# Reshaping a nanobody against a leucine zipper domain-containing protein

The nanobody covers a largely helical surface of its target, a leucine zipper domain-containing protein from Gammaproteobacteria, where hydrophobic side chains lie beside charged ones. All structures and binding effects here are computed, and none has been tested by experiment.

Target: MNSHKHARLTPMGRALLVSRVLEMGWTVVAASHAAGISCRTGYKWLARFKAEGPSGLLDRSSRPRRMPRAMSAEEQSNLELLRRQRWPLWRIAMRAGRGMGTVSRCMKRLGLSRLASLEP

Starting nanobody: QVQLQESGGGLVQAGGSLRLSCKASGITSGLFIVTWYRQAPGKERELVALILILGSTATVDSVKGRFTISRDNVQNTVYLEMNNLKPEDTAVYYCNALSTIEGREYWGQGTQVTVSS

In silico complex, binder last:
């Protein structure tokens, strides 16, 4: 049984919150409330997931690690394929194991930042 | 009733490989986050790897590049493929399933992995 009386989440609590919002479509408000944390804390974990992918949800050894790695041309092509199937950026990031910032910059370079630009 | 059964543990020499399985029964939906933990004697249980509902994965730094978590939705089974095993990987390995709907965790009973040098 998880008691959410305090603002600290375990890695599993963070994963649950992120999964509920990004994989199941819950609002940040609903997911944060269910987790017993503030919306501000909820947005913090979503932002960390955006920057680092699923690895950002794990406990750190009290020091930051180097984050983004350069994306290969093959990786870019794979992400482009997903985007042209009209995937939202968060879903692409999750599939690729990349942070949303990395995916967003990639889509911007390809001219695919907005789904409206992908006219059928 | 969700029940988890781990298998695939055993004795292996350093540098060897094992594939652990976590078979789930009683699952009525595919909305589970699945995590492998391990606990060595005298140490705290530690997270090793996780897989989210849509298949995104993470592994801790100590096993990155050696361990891979994957899921077979047809068999309702999650795997932990362990390569280049080291004596420090010796532990009881536990499977954990976290229902995203209920927020409830389910644990298996564990499988022993022993890596000899």
């Amino acid at each position: 049984m998880n008691s959410h009386k305090h603002a600290r989440l375990t890695p599993m609590g963070r994963a649950l919150l992120v999964s509920r919002v990004l994989e199941m479509g819950w609002t940040v408000v609903a997911a944060s409330h269910a987790a017993g944390i503030s919306c501000r804390t909820g947005y913090k974990w979503l932002a960390r997931f955006k920057a680092e992918g699923p690895s950002g949800l794990l406990d750190r050894s009290s020091r930051p690690r180097r984050m983004p790695r350069a994306m290969s041309a093959e990786e870019q092509s794979n992400l482009e394929l997903l985007r042209r199937q009209r995937w939202p950026l968060w879903r692409i990031a999750m599939r690729a194991g990349r942070g949303m910032g990395t995916v967003s910059r990639c889509m911007k370079r390809l001219g695919l930042s907005r789904l409206a630009s992908l006219e059928p | 009733q969700v029940q988890l059964q781990e298998s695939g543990g055993g004795l292996v020499q350093a540098g060897g490989s094992l594939r652990l399985s976590c078979k789930a029964s009683g699952i009525t939906s595919g909305l589970f986050i699945v995590t492998w933990y391990r606990q060595a004697p005298g140490k705290e249980r530690e997270l090793v790897a996780l897989i989210l509902i849509l298949g995104s994965t993470a592994t801790v730094d100590s096993v990155k590049g050696r361990f891979t978590i994957s899921r077979d939705n047809v068999q309702n089974t999650v795997y932990l493929e362990m390569n280049n095993l080291k004596p420090e990987d010796t532990a009881v390995y536990y499977c954990n399933a976290l229902s995203t709907i209920e927020g409830r965790e389910y644990w298996g009973q564990g499988t022993q992995v022993t890596v000899s040098s």

Numbering is sequential along each chain, without an antibody scheme. Every replacement is made in the binder, on the running best, initially the starting nanobody.

## Step 1: p.Leu52Asn + p.Leu54Thr

Both CDR2 leucines rest against target Glu23, and Leu52 also meets target Phe49. The variant is predicted to bind far worse and yields no reliable pose. Shorter, more polar side chains probably sacrifice packing.

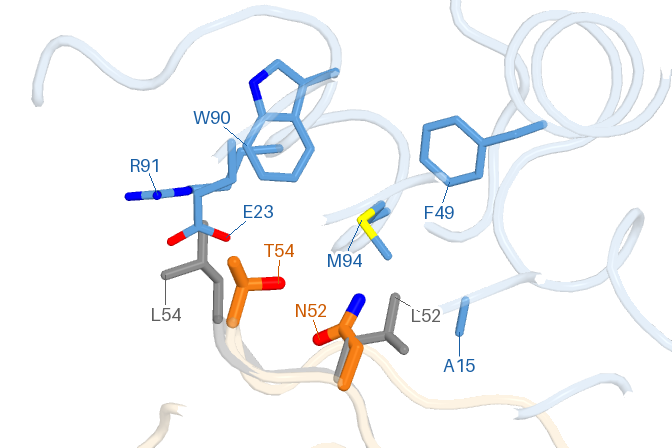
p.Leu52Asn + p.Leu54Thr, with old side chains gray, new ones orange, and target residues, including Glu23 and Phe49, blue. In every panel, a dashed line is a polar contact in that particular model; the description keeps to bonds found in a majority of the models.

## Step 2: p.Leu52Tyr + p.Gly103Gln

Leu52 touches target Glu23 and Phe49, while CDR3's Gly103 grazes target Leu16 and Arg20. The calculation strongly disfavors the pair and cannot place the binder confidently. Burying tyrosine's hydroxyl may be costly, or the loop may need glycine's flexibility.

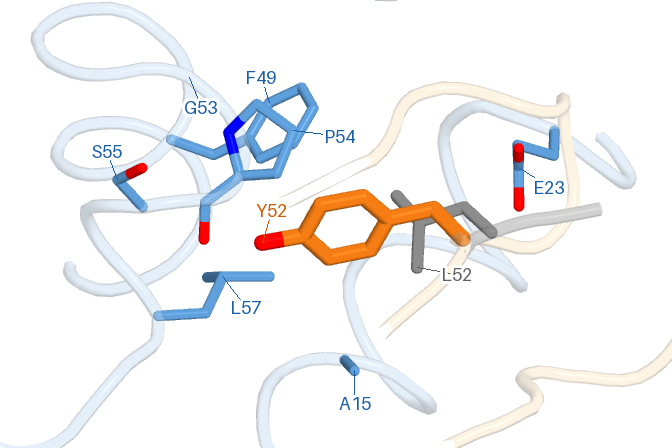
p.Leu52Tyr, overlaid on the earlier pose near target Glu23 and Phe49.

## Step 3: p.Ile33Tyr + p.Ser56Lys + p.Ser99Val

CDR1's Ile33 contacts target Ala15 and Ser19, CDR2's Ser56 meets target Pro54, and CDR3's Ser99 brushes target Leu16. Predicted affinity decreases.

In a different pose, Tyr33 touches target Ala15, Phe49, Pro54 and Leu57, Lys56 hydrogen-bonds to target Leu22 and Glu23, and Val99 has no steady partner. The new contacts apparently fail to compensate for leaving the original arrangement.

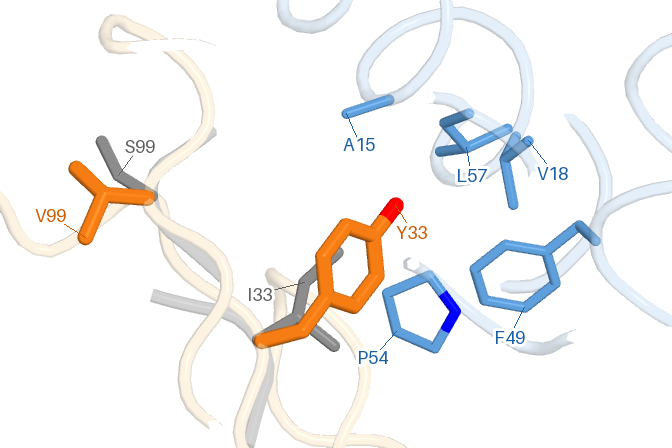
p.Ile33Tyr + p.Ser99Val in the new pose, with target Ala15, Phe49 and Leu57.

## Step 4: p.Ile33Lys + p.Leu54Gly

Ile33 lies against target Ala15 and Ser19, and Leu54 holds target Glu23 through packing and a backbone hydrogen bond. The predicted effect is strongly negative, without a dependable pose. Lysine may bury a charge, while glycine could loosen CDR2.

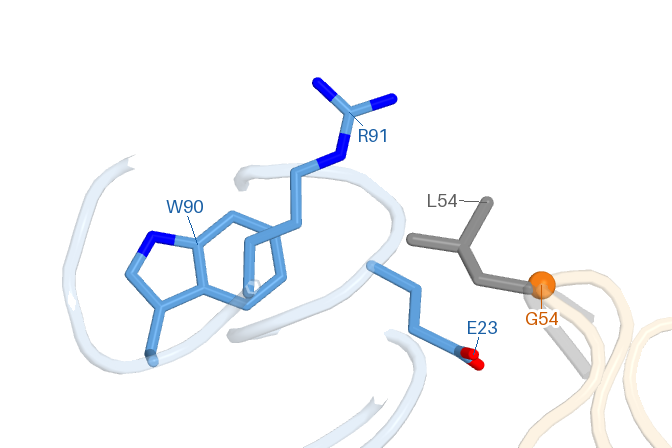
p.Leu54Gly, overlaid on the earlier pose near target Glu23, Trp90 and Arg91.

## Step 5: p.Leu50Thr + p.Ile101Leu

CDR2's Leu50 lightly touches target Leu58, and the backbone of CDR3's Ile101 hydrogen-bonds to target Arg20. The pair is predicted to destabilize the complex greatly. No trustworthy pose emerges, and the old contacts do not explain so large a loss.

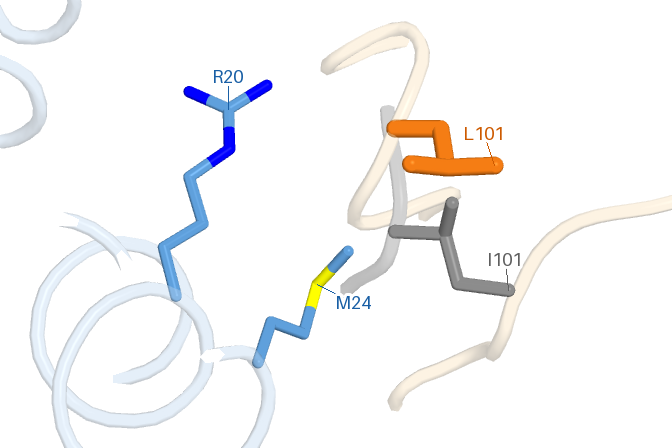
p.Ile101Leu beside target Arg20 and Met24.

## Step 6: p.Ser56Asn + p.Leu98Tyr

Ser56 touches target Pro54, while CDR3's Leu98 sits against target Met12 and Leu16. Predicted affinity decreases sharply, and the pose is uncertain. Tyrosine may be too bulky for the hydrophobic spot that leucine occupies.

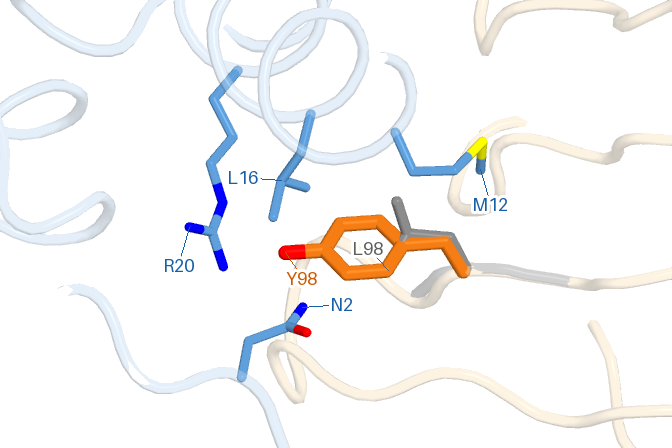
p.Leu98Tyr, overlaid on the earlier pose near target Met12 and Leu16.

## Step 7: p.Leu52Phe + p.Ile101Val

Leu52 contacts target Glu23 and Phe49, and Ile101 bonds through its backbone to target Arg20. This variant is predicted to bind better and becomes the running best.

The pose shifts, and Phe52 adds target Ala15, Val18, Ser19, Pro54 and Leu57 to leucine's contacts. Val101 keeps the backbone bond. The ring plausibly fills a mostly hydrophobic pocket without tyrosine's hydroxyl, although this step does not separate the two replacements.

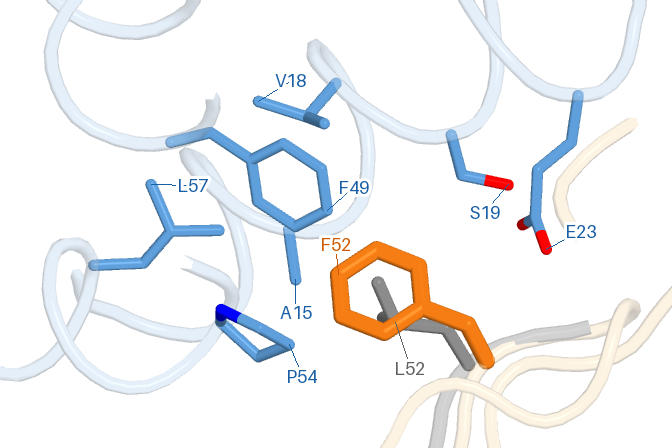
p.Leu52Phe among target Ala15, Val18, Phe49 and Leu57.

## Step 8: p.Ala58Gly + p.Thr100Pro

CDR2's Ala58 rests on target Pro54. CDR3's Thr100 touches target Leu16 and Met24, with a backbone hydrogen bond to target Arg20. The calculation favors the pair, and both are carried forward.

Pro100 meets target Ser19 and Met24 and retains that bond, although Val101 loses its own. Gly58 only skims the surface, but Leu50 and Ser56 gain packing against target Leu58 and Pro54, respectively, and Thr59's backbone bonds to target Ser55. Removing a methyl group may let CDR2 settle closer, while proline may stiffen CDR3.

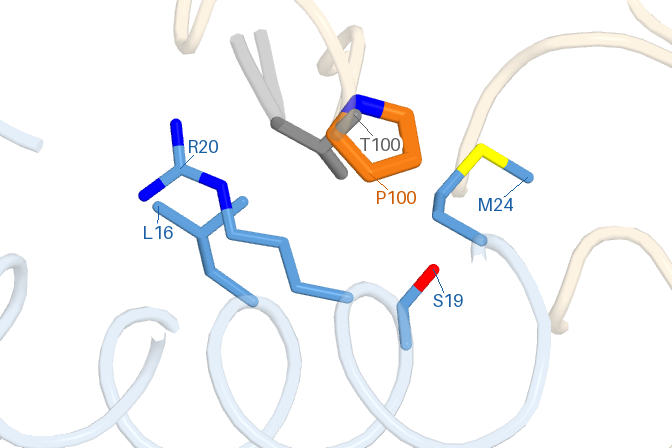
p.Thr100Pro beside target Ser19, Arg20 and Met24.

## Step 9: p.Phe52Gly + p.Gly58Gln + p.Val101Ser

Phe52 occupies the pocket, Gly58 skims the area around target Pro54, and Val101 grazes target Arg20, Met24 and Trp26. Predicted binding is far worse, with no credible pose. Glycine would leave the pocket empty, and glutamine may crowd the neighboring surface.

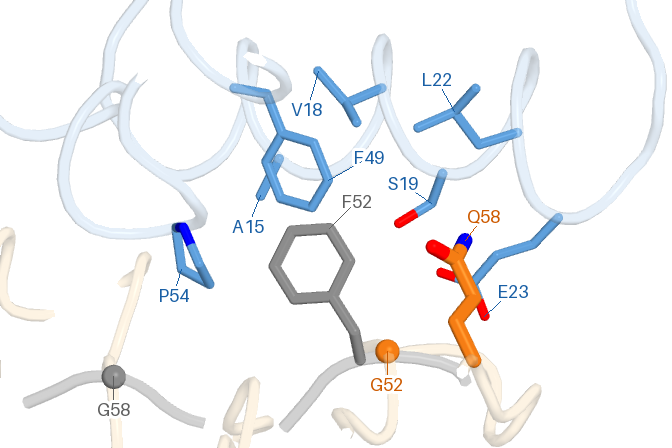
p.Phe52Gly + p.Gly58Gln near target Val18, Phe49 and Pro54.

## Step 10: p.Phe52Ile + p.Pro100Phe

Phe52 reaches target Val18 and Leu57 in the pocket, while Pro100 meets target Ser19 and Met24. The calculation heavily disfavors this variant and leaves its placement unresolved. Branched isoleucine probably cannot mimic a flat ring, and losing proline may relax CDR3.

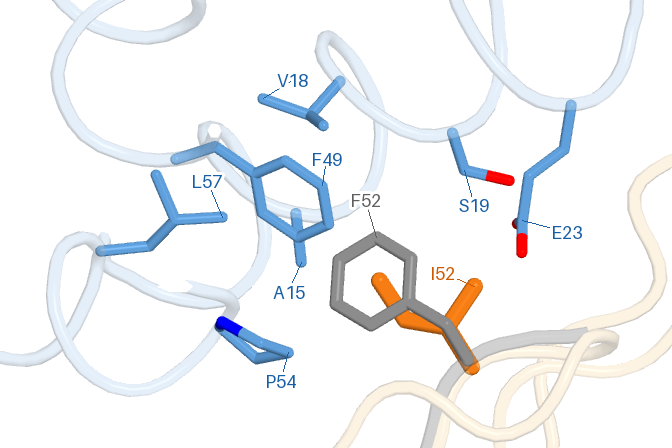
p.Phe52Ile, overlaid on the earlier pose near target Val18, Phe49 and Leu57.

## Step 11: p.Leu54Arg + p.Ser56Trp + p.Ser99Val

Leu54 engages target Glu23, Ser56 touches target Pro54, and Ser99 brushes target Leu16. The replacements are predicted to stabilize the complex, and all three join the running best.

Trp56 spans target Leu22, Glu23, Phe49, Pro54, Trp90 and Met94. Arg54 preserves the packing and backbone bond to target Glu23, but approaches the like charge of target Arg91. Val99 makes no lasting contact, and framework Leu47 loses target Met12. Surface buried by tryptophan's broad ring is a likely contributor, though its share is not isolated.

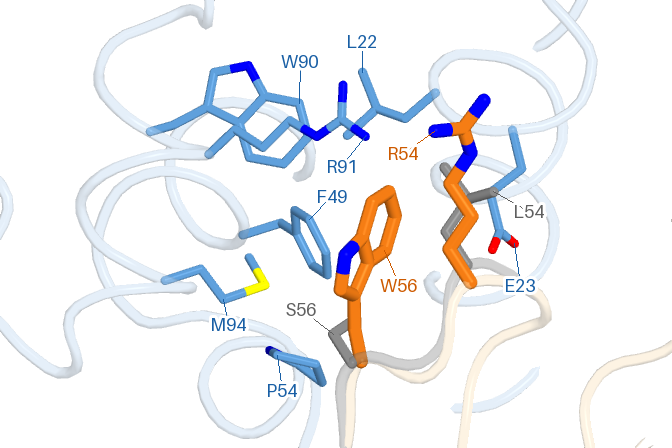
p.Leu54Arg + p.Ser56Trp in the new pose, with target Glu23, Trp90, Arg91 and Met94.

## Step 12: p.Phe52Ala + p.Pro100Val

Phe52 fills the pocket beside target Phe49, and Pro100 lies against target Ser19 and Met24. Predicted affinity decreases steeply, and no convincing pose remains. Alanine is presumably too small for the pocket, while valine lacks proline's backbone constraint.

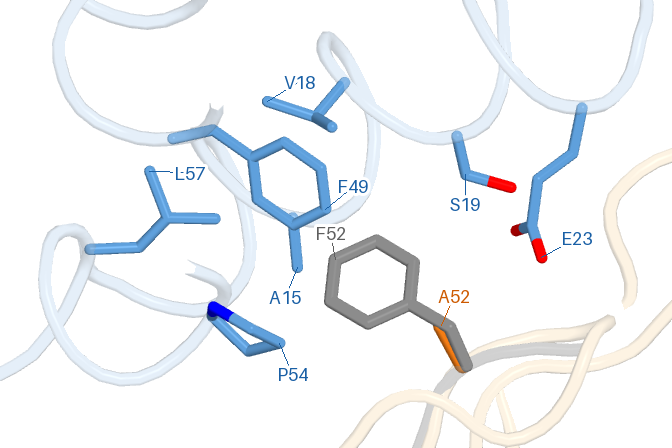
p.Phe52Ala, overlaid on the earlier pose near target Ala15, Val18 and Phe49.

## Step 13: p.Ile33Pro + p.Asn96Ser + p.Pro100Ile

Ile33 contacts target Ala15 and Ser19, CDR3's Asn96 grazes target Met12, and Pro100 touches target Ser19 and Met24. The predicted effect is large and negative.

Pro33 scarcely reaches target Ser19, and Ser96 remains marginal. Ile100 meets target Leu16, Arg20 and Met24, keeping the backbone bond. Lost packing at binder position 33 may matter, as may altered backbone geometry from adding one proline and removing another.

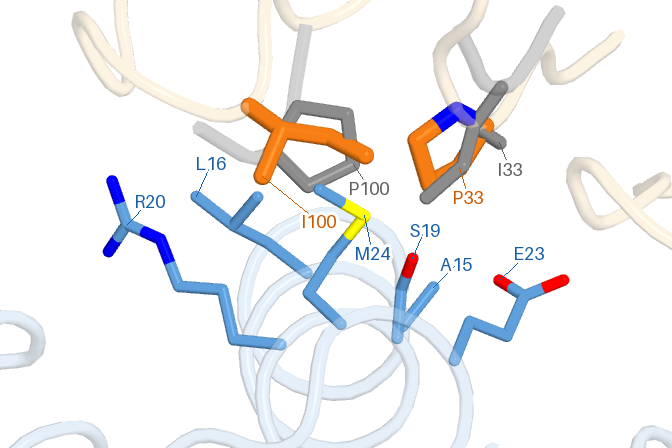
p.Ile33Pro + p.Pro100Ile near target Ala15, Ser19, Arg20 and Met24.

## Step 14: p.Phe52Lys + p.Thr57Tyr

Phe52 sits among target Val18, Phe49 and Leu57, whereas CDR2's Thr57 just reaches target Pro54. The variant is predicted to bind much worse and cannot be reliably positioned. Lysine's charge probably suits the hydrophobic pocket poorly; tyrosine's part is unclear.

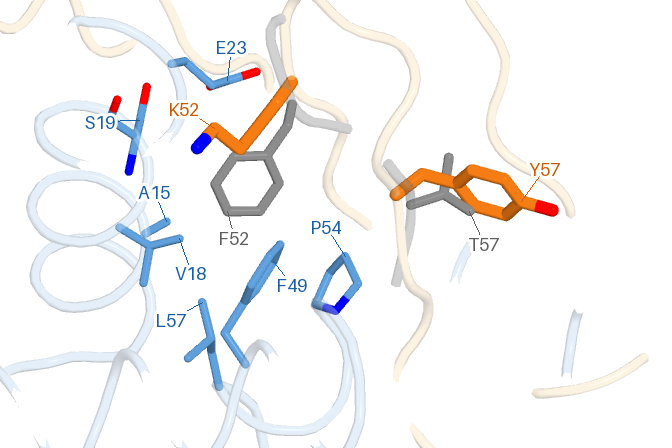
p.Phe52Lys + p.Thr57Tyr, overlaid on the earlier pose near target Phe49 and Pro54.

## Step 15: p.Phe52Leu + p.Gly58Ala

The starting residues return in place of Phe52, in the pocket, and Gly58, skimming target Pro54, Ser55 and Leu58. The calculation disfavors this reversal.

Leu52 retains only target Glu23, while Ala58 contacts target Pro54 and Leu58. Asn96 gains target Met12, but Leu47 loses target Leu58 and Pro100 loses target Ser19. The added packing seems insufficient to offset an underfilled pocket.

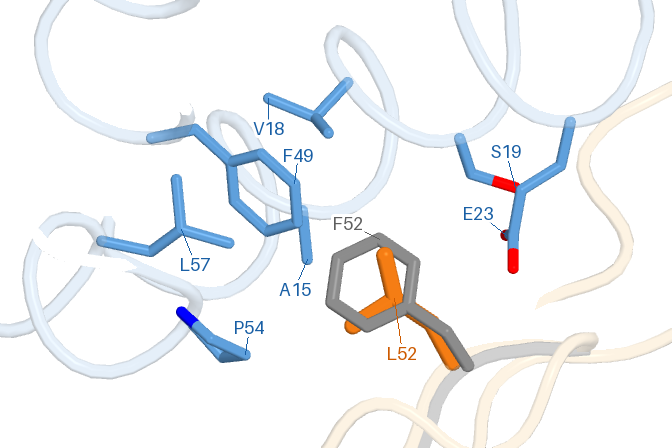
p.Phe52Leu among target Val18, Glu23 and Phe49.

## Step 16: p.Trp56Leu + p.Pro100Ala + p.Val101Arg

Trp56 covers the patch around target Trp90, Pro100 touches target Ser19 and Met24, and Val101 brushes target Arg20 and Met24. The set is predicted to destabilize the complex severely.

In a shifted pose, Leu56 gains a backbone bond to target Glu23 but gives up target Leu22, Pro54 and Met94. Ala100 touches only target Leu16, and Arg101 finds no stable partner. Elsewhere contacts reshuffle, with framework Tyr37 losing target Met12. Less buried surface and a looser CDR3 could both contribute.

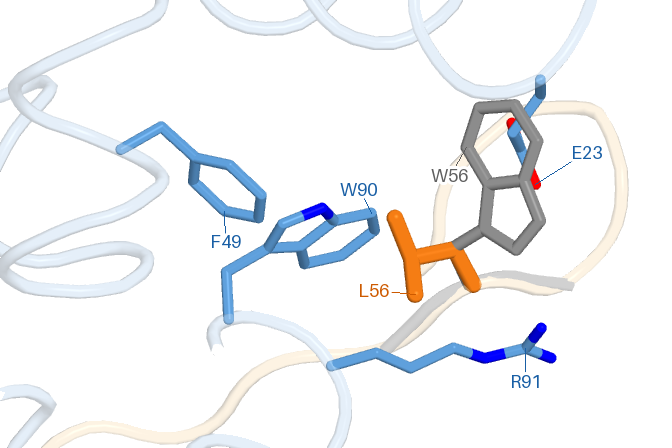
p.Trp56Leu in the new pose, with target Glu23, Phe49 and Trp90.

## Step 17: p.Arg54Tyr + p.Gly58Val + p.Leu98Tyr

Arg54 engages target Glu23, Gly58 lies near target Pro54, and Leu98 contacts target Met12 and Leu16. Predicted affinity decreases greatly, without a well-defined pose. Valine may obstruct CDR2's approach, and Tyr98 again accompanies a large loss, although it is never tested alone.

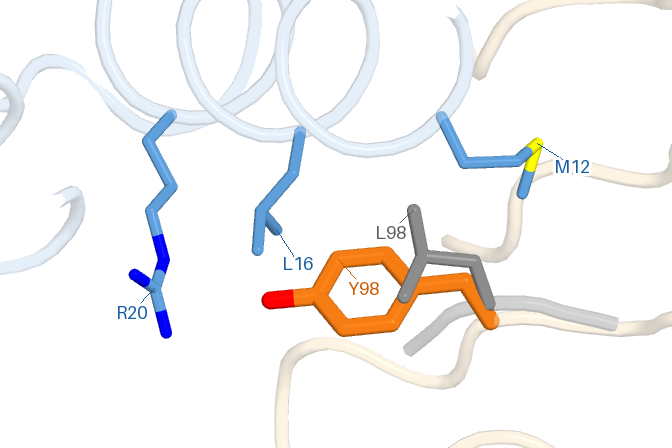
p.Leu98Tyr, overlaid on the earlier pose near target Met12, Leu16 and Arg20.

## The resulting design and what the target wants

The overall best comes from step 11 and is predicted to bind far better than the start, with a confidently modeled interface. It carries p.Leu52Phe + p.Leu54Arg + p.Ser56Trp + p.Ala58Gly + p.Ser99Val + p.Thr100Pro + p.Ile101Val.

Final nanobody: QVQLQESGGGLVQAGGSLRLSCKASGITSGLFIVTWYRQAPGKERELVALIFIRGWTGTVDSVKGRFTISRDNVQNTVYLEMNNLKPEDTAVYYCNALVPVEGREYWGQGTQVTVSS

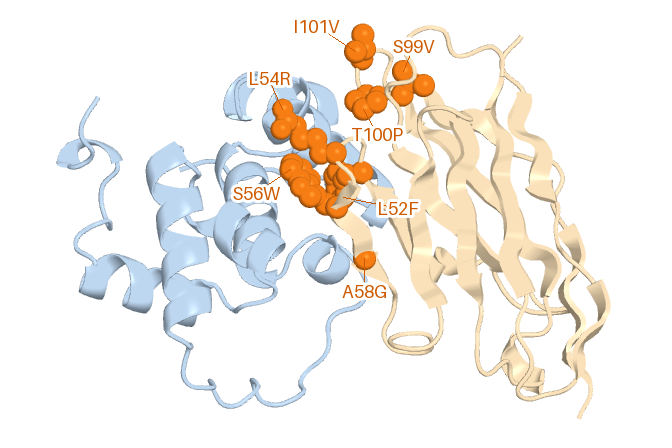
The final complex, with the target pale blue, the binder pale orange, and side chains that differ from the start as orange spheres.

The predictions favor two aromatic anchors in CDR2: Phe52 in the pocket lined by target Val18, Phe49 and Leu57, and Trp56 reaching target Trp90 and Met94. They also favor minimal Gly58 together with rigid Pro100. Binder Ile33, Thr35, Tyr37 and Leu98 maintain packing along the helix bearing target Met12, while Leu47 and Leu50 cover target Leu58. The target's charged Glu23 and Arg20 take hydrogen bonds from the binder's backbone.

The calculation disfavors variants with smaller, polar or charged residues at binder position 52, bulk at 58, tyrosine at 98, or the tested replacements of Ile33 and Pro100. Because every step combines replacements, these preferences for individual positions remain inferences.